# Minibinder variants against a Nocardia helix-turn-helix regulator

A phenylalanine stood out on one helix of the binding site, amid aliphatic side chains bordered by charged ones. It belonged to the target, a helix-turn-helix transcriptional regulator from Nocardia, possibly represented here by a single domain. All structures and binding effects described below were computed, and none was measured.

Target sequence: MDIMETSAADPGDNRDDDKDDAERRMDEAAHRLDLCLGEAIRILRVTRRWSQDELAARVRLSKKTIGRIEKGQTSMSTPQMFRIATALGVEVGDLVQRATDLQAEGFGG

Starting minibinder, 93 residues: EKMIEEEEELIEAVEILLEFYPDDPGLVFLAIHLYKLLARAAETPEERRRALERLREYIEKARAFFRTGALAGLSPEERASFLRLVDEAEEEL

The two are predicted to dock like this:
């Protein structure tokens, strides 16, 4: 049944699911950005020889949230990004530079 | 060219997110920084010109945030850091 319009017209893939495609584009974009920024944060934290607990305390987040940020499993809010950069002794622009460098080294190469 | 491609991939991700969150200060901040890097890494004058055109657009958008209160969630120090990025990026133009 059914009919009408959408009837069976689906060719077996997602071409007609514009919202699903847009959400997928957004999710992929967020994940790519989150991965690069998170890895930059992890490297800077380890360089300072801090545990995740120590970074979390300095920026008033849980250790679990720091772990998710570093793994690219959640997006930072703008205040979180600035606060983390400040705790690590860098500017946010330095985080971005490091993320760009990591992408070139780990993913381009 | 490899550096330009990596910067363009991050810029693409940021610009896709800006389609959904066009006034997010963090995304605009990232776009400014990335286009500044792209302009500096440009291998041709045309690539540099295109990067600078986009950079100018995002700088204008960021300066509007200071007039509209979009940065109210940032501390005074964080707002100063944001302004410093914008001022430094404008020097690239």
């Amino acid at each position: 049944m059914d009919i009408m319009e959408t009837s069976a017209a689906d060719p077996g893939d997602n071409r007609d699911d514009d919202k699903d495609d847009a959400e997928r584009r957004m999710d992929e974009a967020a994940h790519r950005l989150d991965l690069c920024l998170g890895e930059a944060i992890r490297i800077l934290r380890v360089t300072r020889r801090w545990s995740q607990d120590e970074l979390a305390a300095r920026v008033r987040l849980s250790k679990k949230t720091i772990g998710r940020i570093e793994k690219g499993q959640t997006s930072m809010s703008t205040p979180q990004m600035f606060r983390i950069a400040t705790a690590l002794g860098v500017e946010v622009g330095d985080l971005v530079q490091r993320a760009t460098d990591l992408q070139a080294e780990g993913f381009g190469g | 060219e490899k550096m330009i491609e990596e910067e363009e991939e991050l810029i693409e991700a940021v610009e896709i997110l800006l389609e959904f969150y066009p006034d997010d200060p963090g995304l605009v901040f990232l776009a400014i920084h990335l286009y500044k890097l792209l302009a500096r890494a440009a291998e041709t004058p045309e690539e540099r010109r295109r990067a600078l055109e986009r950079l100018r657009e995002y700088i204008e958008k960021a300066r509007a945030f200071f007039r509209t209160g979009a940065l109210a969630g940032l501390s005074p120090e964080e707002r100063a850091s944001f302004l410093r990025l914008v001022d430094e990026a404008e020097e690239e133009l």

That phenylalanine, target Phe82, met binder Phe29 from helix 2 and Glu78 and Ser81 from helix 4. Binder helix 1 lay along target Met26, Ala29 and Leu33 and reached Thr100 and Gln103. Each variant was built on and compared with the reference, the best design up to that point.

## L17M and G73F

Combining L17M in helix 1 with G73F in a loop was predicted to impair binding severely. Binder Leu17 had rested against target Met26, Ala29 and Ala30, while Gly73 had only grazed target Pro79. The variant could not be placed reliably on the target, and the effects of the two substitutions could not be separated. The starting design remained the reference.

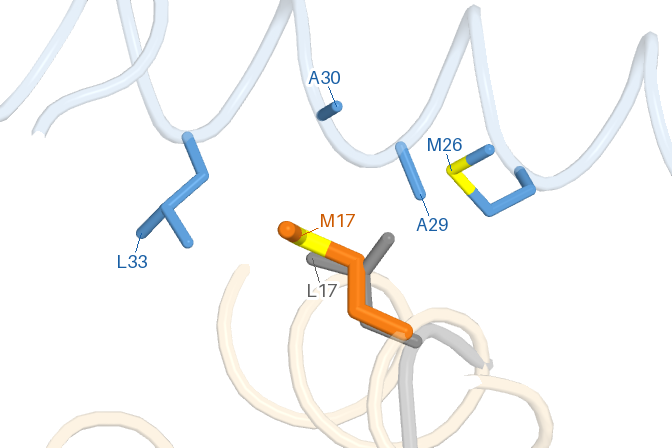
L17M, with the old side chain in gray, the new one in orange and target Met26, Ala29, Ala30 and Leu33 in blue. These views use one predicted model apiece and draw its polar contacts as dashes; the discussion ignores those that don't recur across predictions.

## F29L

Predicted affinity was higher with F29L in helix 2. Leucine kept the ring's contacts with target Phe82 and Val92, although binder His33 lost its hydrogen bond to the backbone of target Gly93. A smaller hydrophobic side chain may have fitted this patch more comfortably. The variant became the reference.

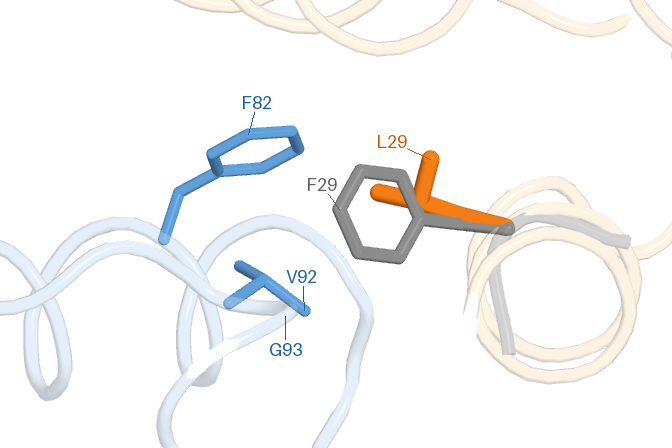
F29L beside target Phe82, Val92 and Gly93.

## L10Y

The helix 1 substitution L10Y was computed to be strongly unfavorable and was dropped. Leucine had touched target Cys36; tyrosine also reached Leu33, Ala99 and Gln103 and hydrogen-bonded to the Leu33 backbone. Other contacts appeared elsewhere, but binder Leu30 came away from target Leu33. The bulky ring may have disturbed the seating of the helices despite its added contacts.

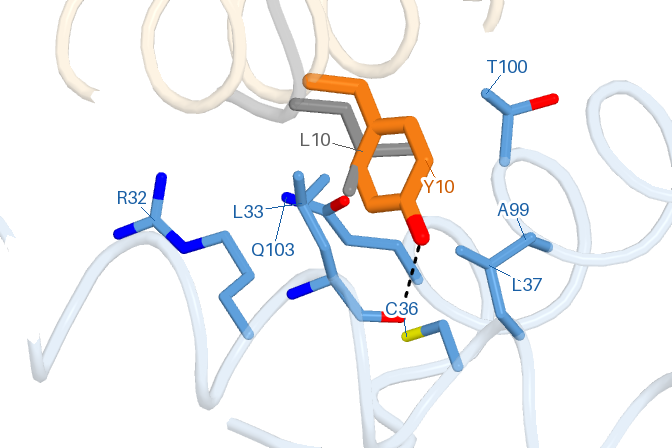
L10Y among target Leu33, Cys36, Ala99, Gln103 and their neighbors.

## L17A and R84H

With L17A in helix 1 and R84H in helix 4, the design was much less likely to bind, by the model. Alanine gave up leucine's packing against target Ala29 and Ala30, and histidine lost arginine's salt bridge to target Glu91. Either loss could have mattered, and neither substitution was kept.

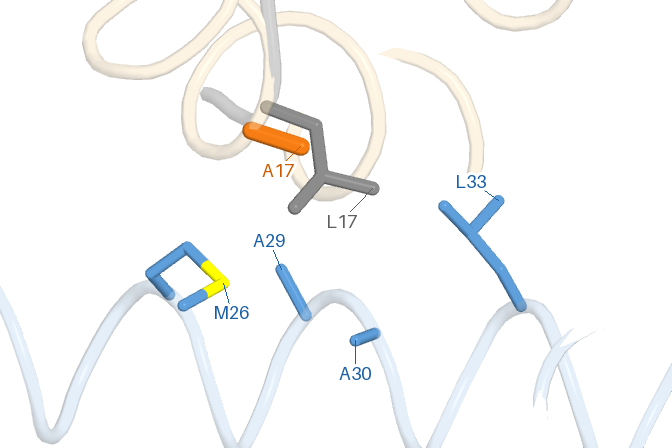
L17A opposite target Met26, Ala29, Ala30 and Leu33.

## E78K

Reversing a charge in helix 4 with E78K was predicted to diminish binding sharply. Glutamate had lain against target Pro79 and Phe82, whereas the lysine variant yielded no trustworthy complex. Repulsion from nearby target Arg83 was one possible cause. The reference was unchanged.

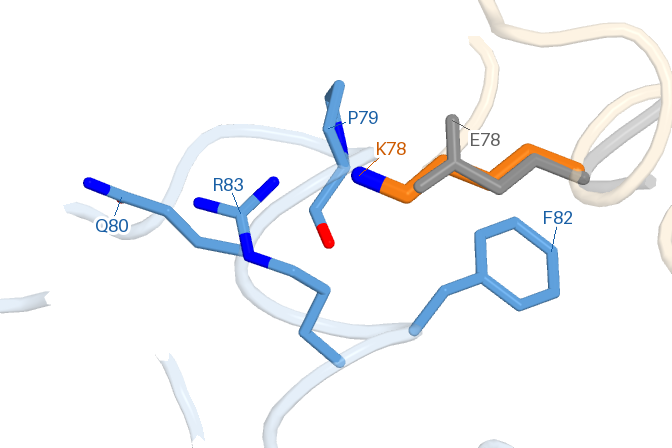
E78K laid onto the earlier design's pose, near target Pro79, Gln80, Phe82 and Arg83.

## A13I

A13I in helix 1 lowered predicted affinity and was set aside. Isoleucine retained alanine's contact with target Ala29 and added one with Arg32, so the contacts did not explain the decline. Its weaker preference for helices may have contributed.

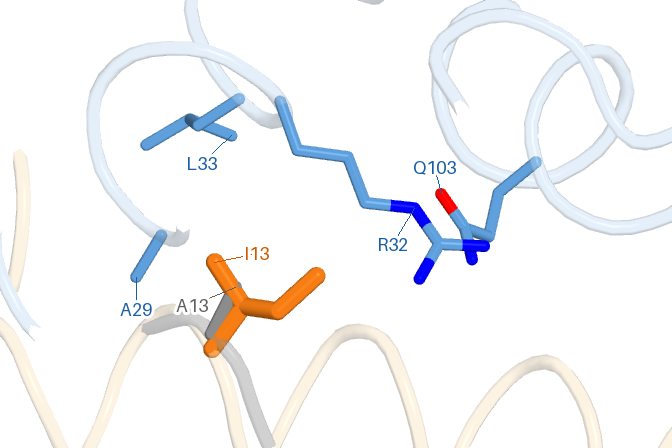
A13I with target Ala29, Arg32, Leu33 and Gln103.

## V86A

V86A in helix 4 was computed to be unfavorable. Neither side chain made a lasting contact with the target, and the interface offered no clear explanation. Valine, which was retained, may have supported the binder's own fold.

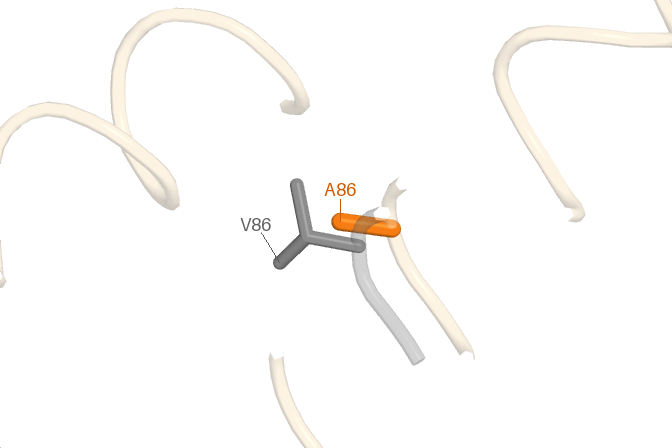
V86A, with no target residue close enough to be drawn.

## P25Y and L29V

Predicted affinity fell steeply when P25Y and L29V were combined in helix 2. Tyrosine settled against target Thr78, which proline had only brushed, but valine scarcely reached target Phe82 and Val92. Lost hydrophobic packing was a plausible cause, though the tyrosine could not be ruled out. Both were discarded.

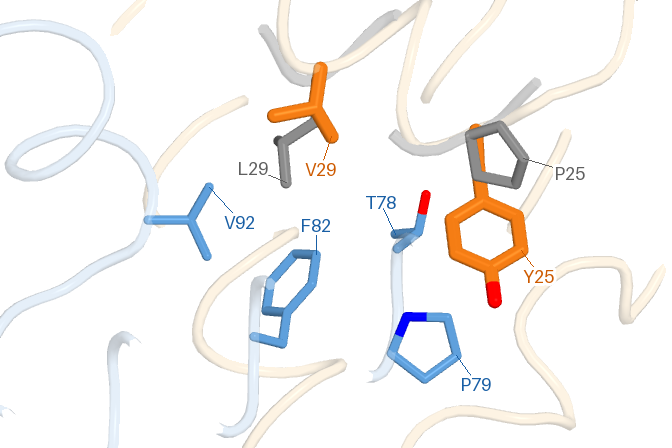
P25Y and L29V near target Thr78, Pro79, Phe82 and Val92.

## L29K

L29K in helix 2 made binding far less likely, by the model. No dependable bound arrangement emerged. Leucine had occupied the nonpolar surface of target Phe82 and Val92, where burying a charged amine would probably be costly. Leu29 stayed in the reference.

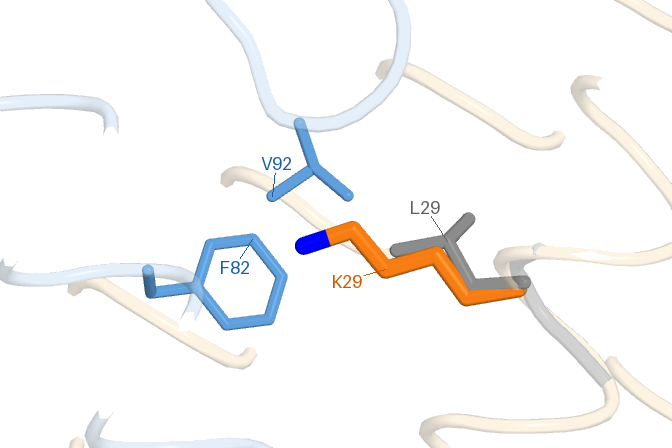
L29K laid onto the earlier design's pose, beside target Phe82 and Val92.

## L74S

The loop substitution L74S was predicted to impair binding and was not kept. Leucine had covered target Thr78 and Pro79, whereas serine made only glancing contact with Pro79. The small polar side chain apparently could not replace that hydrophobic cover.

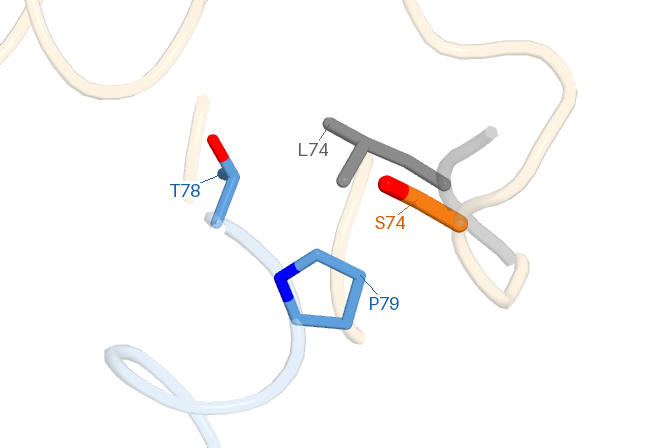
L74S next to target Thr78 and Pro79.

## S81P

Predicted affinity was lower with S81P in helix 4. Both residues touched target Phe82, so the cause may have lain in the backbone: proline lacks the amide hydrogen needed for helical hydrogen bonding. Serine was retained.

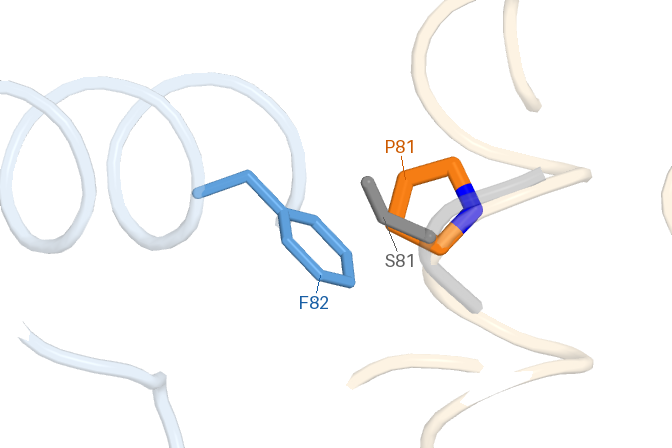
S81P beside target Phe82.

## M3S

M3S, near the start of helix 1, left predicted binding about the same. Methionine's contact with target Thr100 disappeared, while binder Pro25 gained one with target Thr78. The methionine contact seemed dispensable, but with no clear gain the reference stood.

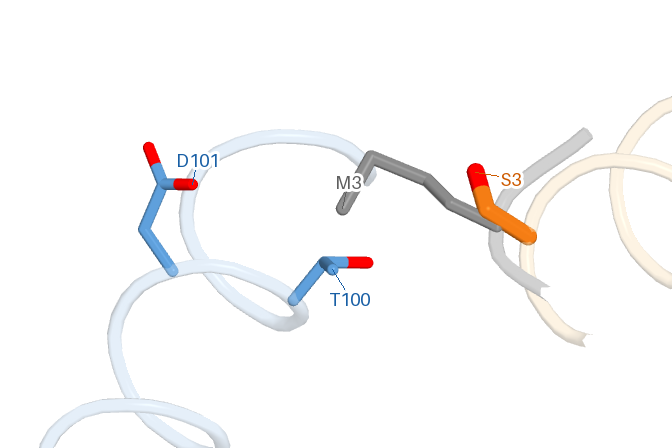
M3S near target Thr100 and Asp101.

## G26N

G26N in helix 2 was computed to be highly unfavorable. Glycine had formed a backbone hydrogen bond with target Thr78. Asparagine lost that bond and instead pressed against target Thr78 and Met81, suggesting that its side chain obstructed a close backbone approach. Glycine stayed.

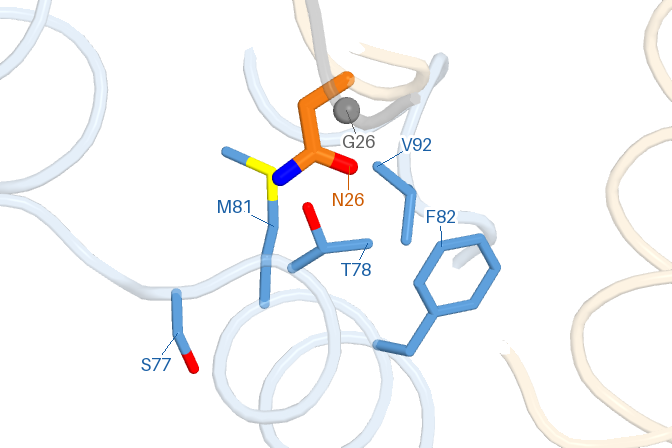
G26N with target Ser77, Thr78, Met81, Phe82 and Val92.

## E6A and E78Q

Together, E6A in helix 1 and E78Q in helix 4 were predicted to boost binding. Binder Ala6 kept the contact with target Gln103 and added Ala104. Binder Gln78 remained against target Pro79 and Phe82 and gained a hydrogen bond to the Pro79 backbone, which an amide can donate and a carboxylate cannot. Nearer position 6, binder Glu9 gained a hydrogen bond to target Gln103. Neither substitution was tested alone, and both entered the reference.

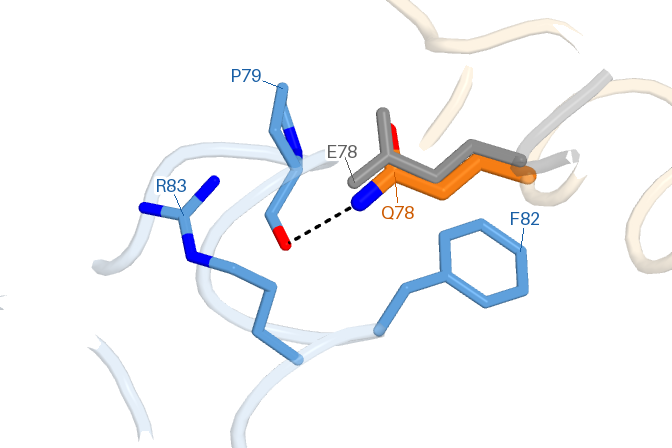
E78Q beside target Pro79, Phe82 and Arg83.

## L85E

L85E in helix 4 was predicted to improve binding and was carried forward. Leucine had leaned on target Phe82; glutamate instead lay against target Glu91 and Val92 and hydrogen-bonded to the backbone of Val92 and Gly93. Backbone amides near the start of a helix are good partners for a carboxylate, and these bonds presumably outweighed repulsion from Glu91.

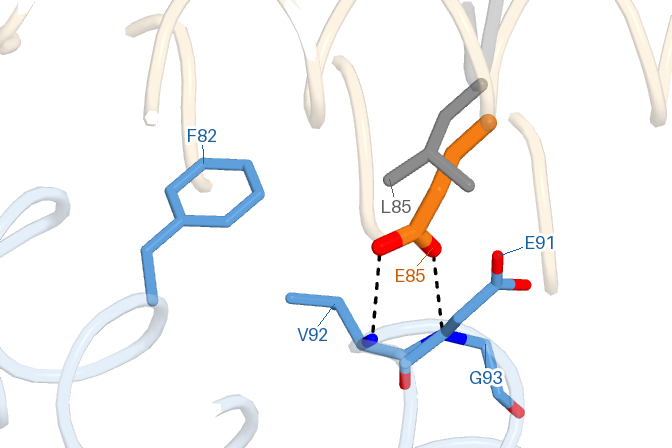
L85E with target Phe82, Glu91, Val92 and Gly93.

## A13W and Q78F

Introducing A13W in helix 1 and Q78F in helix 4 made little difference to predicted affinity. Tryptophan extended beyond target Ala29 to Arg32 and Gln103, while binder Leu10 lost touch with target Arg32. Phenylalanine met target Phe82 and Arg83 but gave up the hydrogen bond to Pro79. Gains and losses may have cancelled, or each substitution may have been neutral. Neither was adopted.

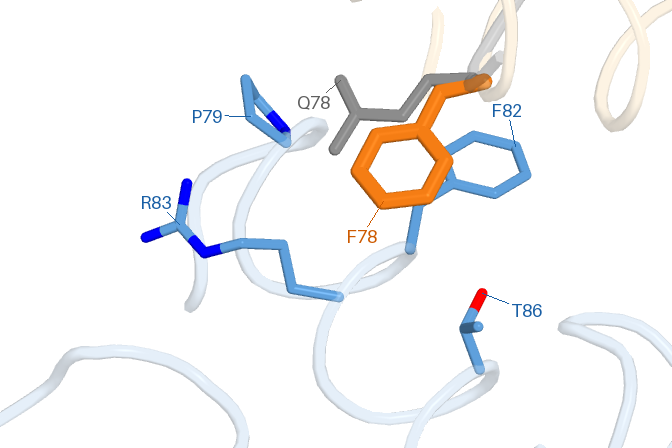
Q78F near target Pro79, Phe82, Arg83 and Thr86.

## The final design: E6A, F29L, E78Q and L85E

The best design overall carried E6A, F29L, E78Q and L85E. Its predicted affinity was far higher than that of the start, and its interface was modelled with confidence.

Final sequence: EKMIEAEEELIEAVEILLEFYPDDPGLVLLAIHLYKLLARAAETPEERRRALERLREYIEKARAFFRTGALAGLSPEQRASFLREVDEAEEEL

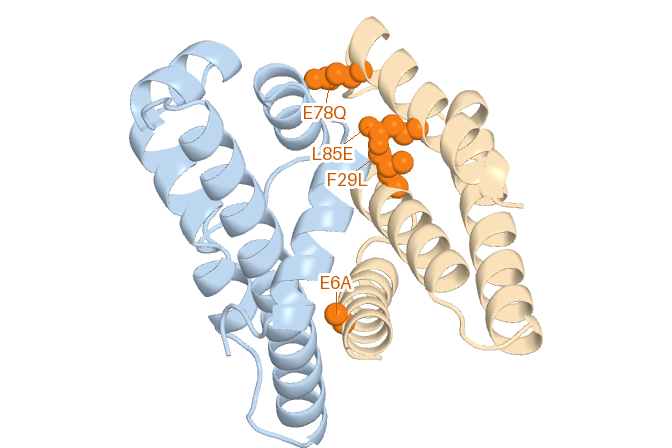
The final complex, with the target in pale blue, the binder in pale orange and the side chains that differ from the start as orange spheres.

## What this target wants from a binder

Around target Phe82, the predictions favored hydrophobic side chains of suitable size. Leucine was preferred to phenylalanine or lysine at binder position 29, and to serine at position 74, over target Thr78 and Pro79. Along helix 1 they favored Leu10 and Ala13, although tryptophan at 13 was tolerated alongside Q78F. Binder Leu17, facing target Ala29 and Ala30, and Arg84, paired with target Glu91, also appeared worth keeping, though both were changed only in double variants.

The favored polar contacts often involved a backbone. Binder Gly26 allowed a main-chain bond to target Thr78, and Glu85 engaged the backbone of target Val92 and Gly93. Binder Gln78, favored together with Ala6, bonded to the backbone of target Pro79.

The predictions argued against lysine at binder position 29 or 78, tyrosine at 10, isoleucine at 13, asparagine at 26, proline at 81 and alanine at 86. Extra contacts alone did not ensure higher predicted affinity: the model favored well-fitted leucines and well-placed hydrogen bonds on intact helices.